Side chains at the interface of a minibinder and a Nocardia protein

The target is an inosine monophosphate cyclohydrolase-like domain-containing protein from Nocardia, or possibly one domain of it: MTSEPTPGFDSFVTRCRYPGRGIALGRDAAGAGFAAYWLTGRSTESQERRIIVGVDALDVSDTASDQSDPLRHYTAIIRLTDRIIVGNGTQVGEVAGDFGGGVSVWEALSRLEYEPDPPILTPRITATATVTGDEVRDVILSGAVAHPRWPNTAQHNMFHTHRLEVGQCHAMTTYNGDTAAVSTSGQPAAVQVDALWPTLAERIWDNLDPALRVAVAVVPLVGDLREGRFIGVHEPHIHAGTGRSTT

The starting design is a minibinder of 66 residues: NKELYKFLEKSFGEFDKEITIDENGILILRIGGRPVVIVDETDDDTKFQFFYNEEILEKLRAIKAR

Structure prediction before any mutation:
């Protein structure tokens, strides 16, 4: 384990054709903290999504459905006073609510289940961190996945590190296969970043399959999230959306 | 990693559990002989991996653990 090099971000993004949705928390080559969210879709419906960016939240919304469909609208990034939460669905808002209620991060993440989307049972992938100025601490990634052997059972794959170093990033995707044979992942991975975070959005976008890619967001951990970089369909936040993930 | 271990004690403290640490420092918490938590902690760059499964929850609910 320790003798093998940590993959770069390009290598991580290109490790499979159909990653589904991806999340990352990291510090770039200059030590600036960032979060990333990217989404791909294999169906017309899943490709009709857009990113809606506000000061302290990033929503994903369906361009074609009415706003009453909770399967298609969710918040993917929430920035609280000293915390950030990134994820692929409605669990992001639930975890934020749990923090507001004094629930520990471990308890909040342990409550999560995979998505109710048989036959795939898409993992819920979530990342959290404490952010104080330039410091990114207590980084936790969680994959709530379908247990490989026990029905109706979630398995939690979790990773924690006390502090991010310069160039250190941790990422997850929901899938790790191809569109013809979707393979679930939900496994935290270490990624080395040797570039400045504003350049990562184009790097992710360019490495995603053009037939599948929908949107990419890379945002700063401090200040206004709208100062991030966005590719694909996106717009300024006008009103809050209510979303659920779809594949 | 005091917060993680406080959470584990809160969650599993009333169960009859077995904890082992292997030659590589991997901690395994078992309930009824089944692994429930696996912790791989390193020195200054502490990394934890653990999992939690619903089958164990069902068993715990039957014992009225929480």
């Amino acid at each position: 384990m320790t003798s093998e090099p940590t993959p770069g971000f390009d290598s991580f993004v290109t490790r499979c054709r159909y990653p589904g949705r991806g999340i990352a928390l990291g510090r770039d080559a200059a030590g600036a903290g960032f979060a990333a969210y990217w989404l791909t879709g294999r169906s017309t419906e899943s490709q009709e999504r857009r990113i809606i960016v506000g000061v302290d939240a990033l929503d994903v919304s369906d361009t074609a459905s009415d706003q009453s469909d909770p399967l298609r609208h969710y918040t993917a990034i929430i920035r609280l006073t000293d915390r950030i939460i990134v994820g692929n669905g409605t669990q992001v808002g639930e975890v934020a609510g749990d923090f507001g209620g004094g629930v520990s991060v471990w308890e909040a993440l342990s409550r999560l289940e995979y998505e109710p989307d048989p036959p795939i049972l898409t993992p819920r992938i979530t990342a959290t961190a404490t952010v104080t100025g330039d410091e990114v601490r207590d980084v936790i990634l969680s994959g709530a996945v379908a247990h490989p052997r026990w029905p109706n059972t979630a398995q939690h794959n979790m990773f924690h590190t006390h502090r991010l170093e310069v160039g250190q990033c941790h990422a997850m995707t929901t899938y790790n296969g191809d569109t013809a044979a979707v393979s679930t992942s939900g496994q935290p991975a270490a990624v080395q970043v040797d570039a400045l975070w504003p350049t990562l959005a184009e790097r992710i976008w360019d490495n995603l399959d053009p037939a599948l890619r929908v949107a990419v967001a890379v945002v700063p951990l401090v200040g206004d999230l709208r100062e991030g970089r966005f590719i694909g369909v996106h717009e300024p936040h006008i009103h809050a959306g209510t979303g659920r993930s779809t594949t | 990693n005091k917060e993680l271990y406080k959470f584990l004690e809160k969650s599993f403290g009333e169960f009859d559990k077995e904890i082992t640490i292997d030659e590589n420092g991997i901690l395994i918490l078992r309930i009824g002989g089944r692994p429930v938590v696996i912790v791989d902690e390193t020195d200054d760059d502490t990394k934890f991996q653990f999992f939690y499964n619903e089958e164990i929850l069902e068993k715990l609910r039957a014992i009225k653990a929480r």

The site consists of a target strand, running from Ala154 to Thr161, and a helix bearing Trp106, Glu107, Ser110 and Arg111, with loops around them. The binder lays its fourth strand along the target strand, while its first helix rests against the target helix.

Binding has not been measured, and every structure and outcome here is a computed prediction. Each trial mutates the best design so far, called the reference, and is compared with it.

Trial 1 makes Phe50→Leu in the binder's fourth strand, where the phenyl ring lies against target Met158. In predicted binding, the variant is greatly improved. Leu50 touches target Ser110 and His156 and forms a backbone hydrogen bond with His156, while binder Lys47 loses its packing against target Phe159. The smaller side chain probably fits better between helix and strand, letting the backbones pair. This variant becomes the reference.

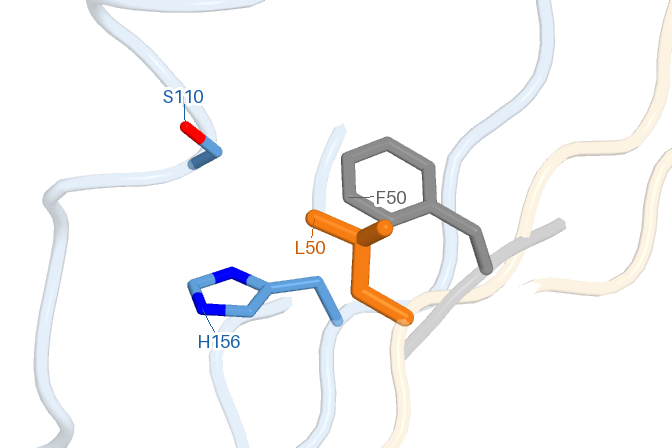
Phe50→Leu beside target Ser110 and His156, with the old binder laid onto the new pose, the old side chain gray, the new one orange and target residues blue. The close-ups each come from a single predicted structure, whose polar contacts are dashed; the text goes by what most predictions agree on, which may be fewer bonds.

Trial 2 combines Glu3→Ile in the first helix with Tyr52→Gln in the fourth strand. Glu3 touches target Ser104 and Trp106, and Tyr52 grazes target Ser110, Trp150, Thr153, Ala154 and His156. When both mutations enter the reference, modelled binding is weakened. Ile3 keeps only Trp106, and Gln52 no longer reaches Ser110 or Trp150. Either loss could be responsible, and neither mutation is kept.

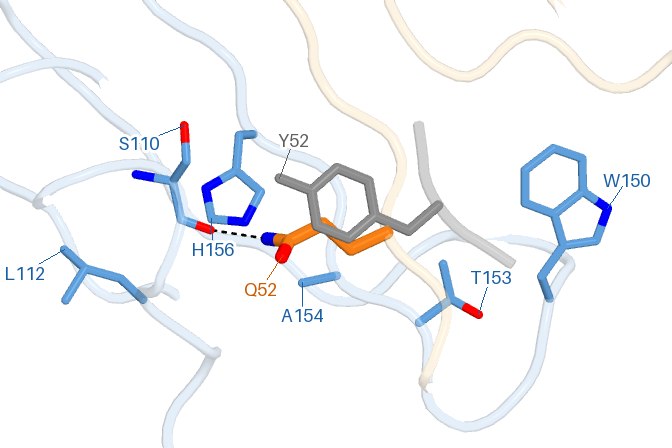
Tyr52→Gln among target Ser110, Trp150, Thr153, Ala154 and His156.

Trial 3 tests Thr46→Tyr in the fourth strand, at a residue whose backbone pairs with target His160. Against the target, this form is predicted to perform far worse than the reference. The pairing survives, the ring lies against His160, and binder Asp45 adds packing with target Thr161. These contacts do not explain the drop, though the ring may be too bulky here. Thr46 stays.

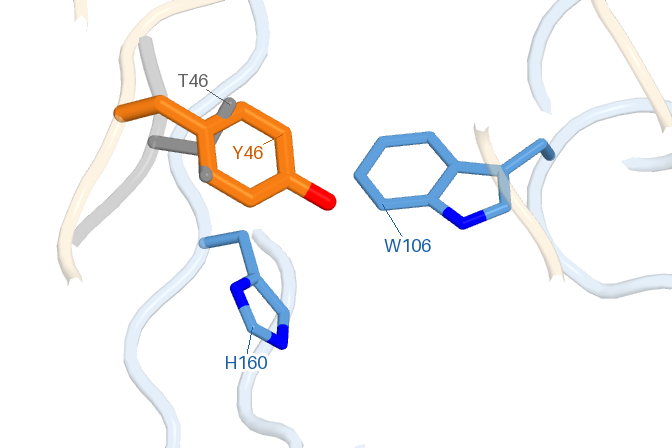
Thr46→Tyr with target Trp106 and His160.

Trial 4 changes the flanking residues, Asp45→Asn and Lys47→Phe. Asp45 touches target Phe159 and hydrogen-bonds to Thr161, while Lys47 skims target Met158 and Phe159. After these mutations, the binder is expected to hold on about as tightly as the reference does. Asn45 reproduces the aspartate's contacts, suggesting that the charge is dispensable, and Phe47 meets Phe159 without evident benefit to the pair. The reference is unchanged.

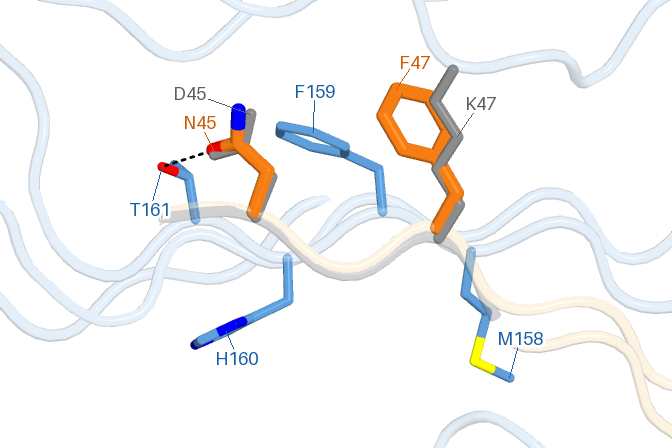
Asp45→Asn and Lys47→Phe along target Met158, Phe159, His160 and Thr161.

Trial 5 pairs Arg34→Val in the third strand with Tyr52→Leu. Arg34 leans on target Trp150, and Tyr52 has the light contacts already described. Once the pair is introduced, the design becomes a weaker binder in the prediction. Val34 still meets Trp150, Leu52 brushes only target Ser110 and His156, and binder Lys47 regains target Phe159. Two smaller side chains may cover less of the target, but their effects cannot be separated. The variant is set aside.

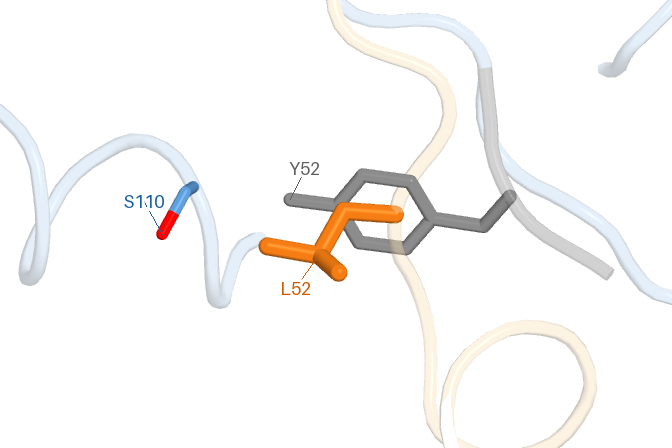
Tyr52→Leu near target Ser110, with the old binder superimposed on the new pose.

Trial 6 makes Thr46→Met, again replacing the threonine that pairs with target His160. Computed binding is impaired. Met46 keeps the backbone bond and reaches target Trp106 and His160, and binder Tyr52 gains a backbone bond to target Ala154. As with tyrosine, added contact accompanies a poorer result, perhaps because the β-branched threonine suits a strand and needs little room. Thr46 is retained.

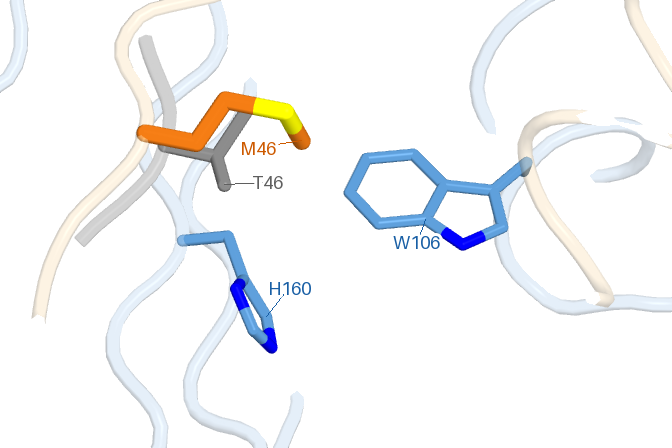
Thr46→Met next to target Trp106 and His160.

Trial 7 places Leu4→Trp and Phe7→Asn in the first helix. Both original residues rest on target Trp106, and Phe7 also covers target Glu107 and Ser110. When these mutations enter the reference, predicted binding is severely weakened. The binder cannot be placed reliably, so its new contacts are unknown. Crowding at position 4, loss of nonpolar surface at position 7, or both could disrupt the fit around Trp106. Neither is carried forward.

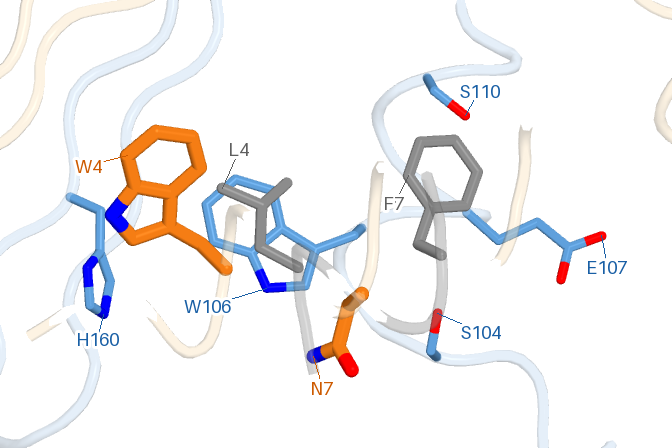
Leu4→Trp and Phe7→Asn with target Ser104, Trp106, Glu107, Ser110 and His160.

Trial 8 makes Lys64→Trp in the second helix, where the lysine has no lasting contact with the target. The tryptophan form is predicted to perform far better than the reference. Its indole lies across target Glu107, Ser110 and Arg111. Elsewhere, binder Tyr52 gains a hydrogen bond to target His156, and binder Arg34 leaves target Trp150. Even charged residues offer nonpolar carbon atoms, and a broad ring probably extends the interface by covering them. This variant becomes the reference.

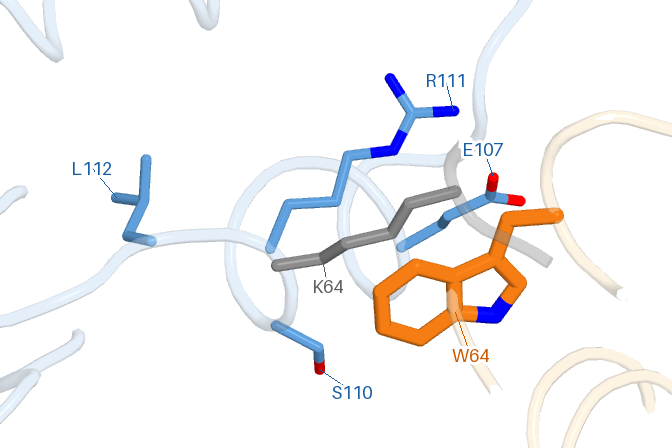
Lys64→Trp beside target Glu107, Ser110, Arg111 and Leu112.

Trial 9 tests Asp45→Ser, replacing a side chain that touches target Phe159 and hydrogen-bonds to Thr161. After the mutation, the modelled hold on the target is about as tight as the reference's. Ser45 touches both residues without that hydrogen bond, and binder Arg34 returns to target Trp150. The bond apparently contributes little, as is common where water competes. Asp45 stays.

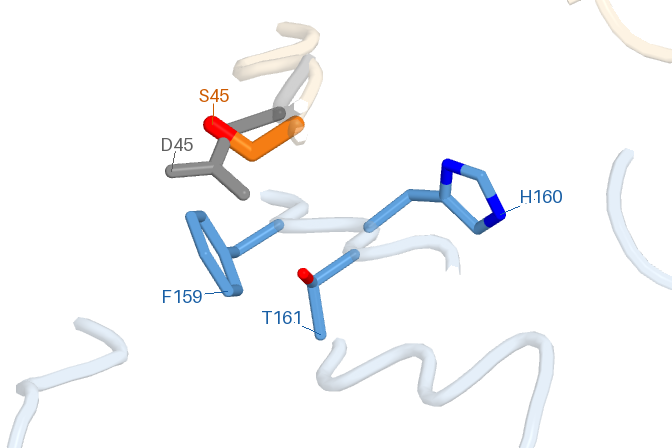
Asp45→Ser with target Phe159, His160 and Thr161.

Trial 10 makes Gln49→Asn in the fourth strand, shortening an amide side chain that hydrogen-bonds to target Asn157. Once it is introduced, the design is predicted to be neither a tighter nor a weaker binder. Asn49 keeps that bond and adds another to the backbone of target His156, and binder Arg34 again meets target Trp150. Either amide seems adequate, and the reference keeps Gln49.

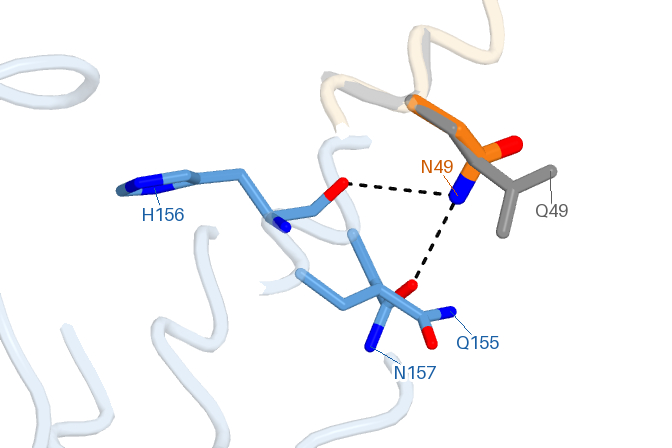
Gln49→Asn opposite target Gln155, His156 and Asn157.

Trial 11 combines Asp44→His, in the loop before the fourth strand, with Leu50→Tyr. The Asp44 backbone bonds to target Thr161 and His162, while Leu50 touches target Ser110 and His156 and pairs with the latter's backbone. In computed binding, the variant is greatly impaired. The backbone bonds persist, but Tyr50 trades Ser110 for target Met158, and binder Tyr52 loses its hydrogen bond to His156. The resemblance to Phe50 points to the ring, although His44 cannot be excluded. Both are dropped.

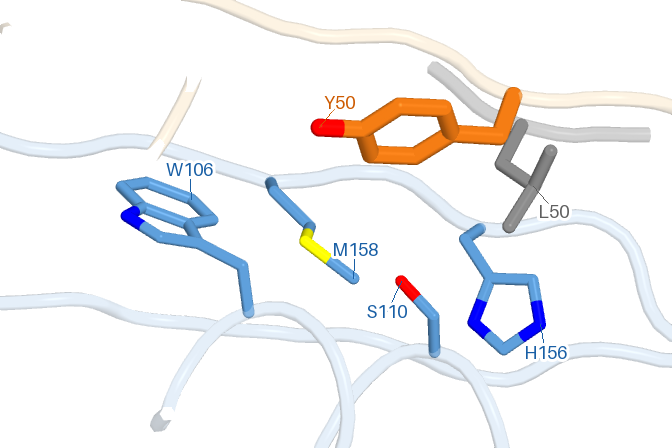
Leu50→Tyr among target Trp106, Ser110, His156 and Met158.

Trial 12 makes Leu50→His alone, at the same contact with target Ser110 and His156. When it enters the reference, predicted binding is sharply weakened. His50 retains the leucine's contacts, hydrogen-bonds to Ser110 and reaches target Met158. Binder Phe51 gains target His147 and Trp150, while binder Tyr52 again loses its bond to His156. Burying a polar group may be costly, but since phenylalanine also trails leucine, a flat ring is probably a poor shape for this space. Leu50 stays.

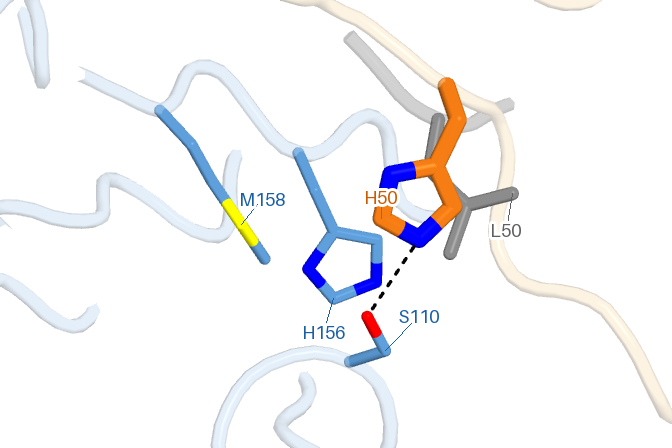
Leu50→His with target Ser110, His156 and Met158.

Trial 13 joins Phe48→Val and Tyr52→Leu in the fourth strand. Phe48 touches target Trp106 and Met158 and pairs with the Met158 backbone. Tyr52 now lies against target Ala154 and His156, hydrogen-bonding to His156 and to the backbones of target Ser110, Leu112 and Ala154. Against the target, this form is expected to perform better than the reference.

Val48 preserves the phenylalanine's contacts, and Leu52 keeps the Ala154 backbone bond and the packing against His156. Binder Leu50 gains target Met158, and binder Phe51 gains target His147 and Trp150, so the strand may be settling more snugly. Tyr52→Leu also appears in the weaker variant of trial 5, but with a different partner and reference, so neither mutation can be credited alone. Both pass into the new reference.

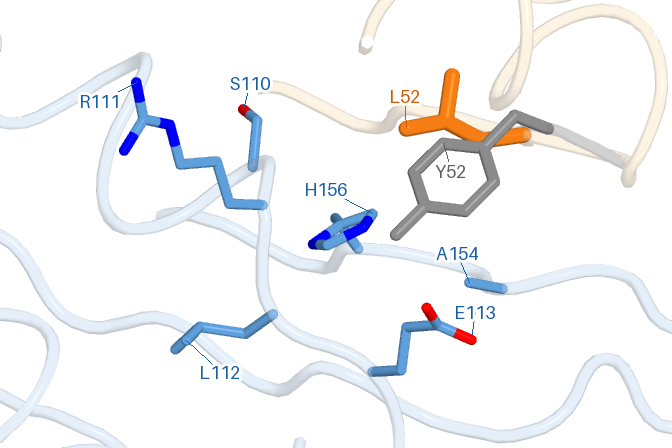
Tyr52→Leu near target Ser110, Leu112, Glu113, Ala154 and His156.

Trial 14 combines Asn53→Ser in a loop with Leu57→Arg in the second helix. Asn53 grazes target Asn152 and Thr153, and Leu57 rests on target Glu113. After these mutations, the binder is predicted to hold on about as tightly as the reference does. Ser53 remains peripheral. Arg57 forms a salt bridge with Glu113, touches target Ala154 and bonds to the Asn152 backbone, which binder Glu54 now also engages. The cost of shedding water may offset these polar gains. Neither mutation is kept.

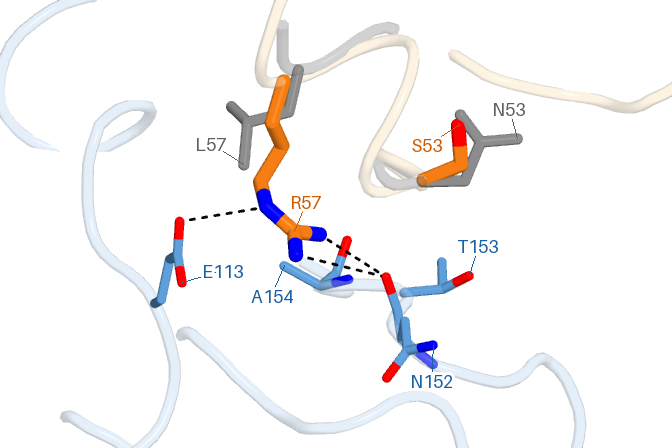
Asn53→Ser and Leu57→Arg with target Glu113, Asn152, Thr153 and Ala154.

Trial 15 makes Ile38→Gln in the third strand, at a residue without consistent target contact. With it, the modelled design is neither a tighter nor a weaker binder. Gln38 likewise stays out of the interface, which probably explains the indifference. Ile38 is retained.

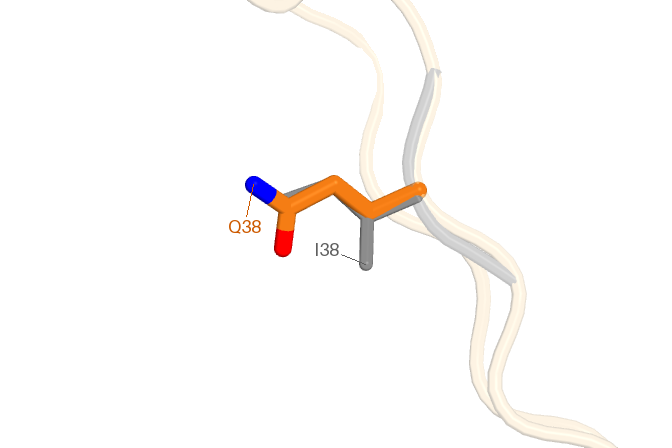
Ile38→Gln, with no target residue near enough to be drawn.

Trial 16 tests Thr46→Val at the backbone pairing with target His160. Predicted binding is essentially unchanged. Val46 maintains the pairing and also touches His160. Valine has nearly the shape of threonine, so its tolerance, set against tyrosine and methionine, suggests that a compact, β-branched shape matters more than the hydroxyl. The reference stands.

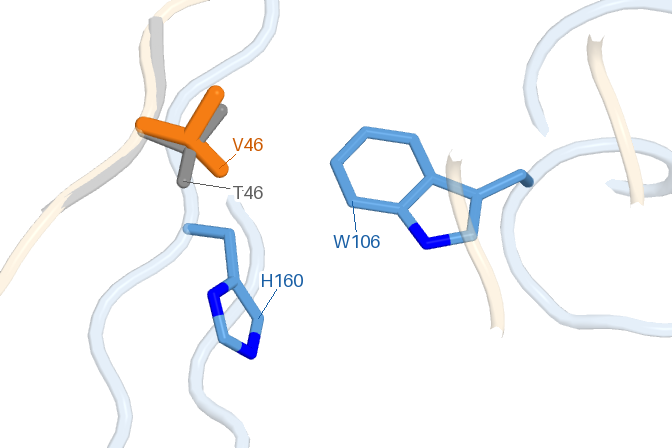
Thr46→Val beside target Trp106 and His160.

The best design overall comes from trial 13 and carries Phe48→Val, Phe50→Leu, Tyr52→Leu and Lys64→Trp. Its interface is modelled with confidence, and it is predicted to bind far better than the start.

Its sequence is: NKELYKFLEKSFGEFDKEITIDENGILILRIGGRPVVIVDETDDDTKVQLFLNEEILEKLRAIWAR

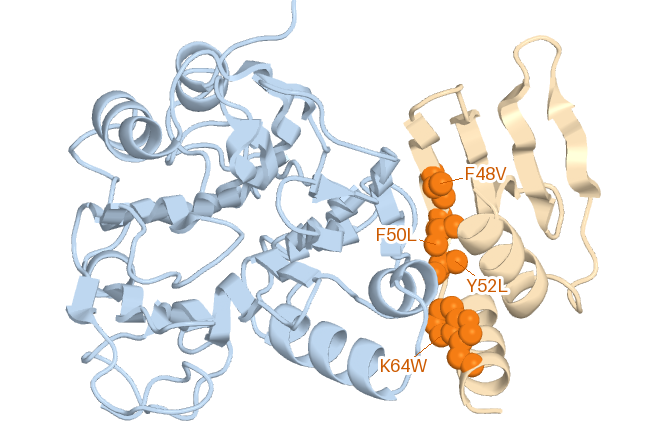
The whole final complex, with the target pale blue, the binder pale orange and the side chains that differ from the start as orange spheres.

The predictions favor a binder whose fourth strand pairs, through the backbones of residues 46, 48, 50 and 52, with target His160, Met158, His156 and Ala154. Modest side chains suit this row: threonine or valine at 46, leucine at 50, and valine at 48 together with leucine at 52. On the strand's other face, binder Phe51 covers target His147, Trp150 and Gln155, while position 45 accepts several small polar residues and position 49 either amide.

Large rings find their place on the target helix. The favored design has tryptophan at binder position 64, over target Glu107, Ser110 and Arg111, and retains binder Leu4 and Phe7 against target Trp106. The predictions argue against aromatic rings at 50, long or bulky side chains at 46, and replacing Leu4 and Phe7 together with tryptophan and asparagine. Extra polar bonds around positions 49 and 57 bring no clear predicted gain, so this target appears chiefly to reward nonpolar side chains that fit the available space.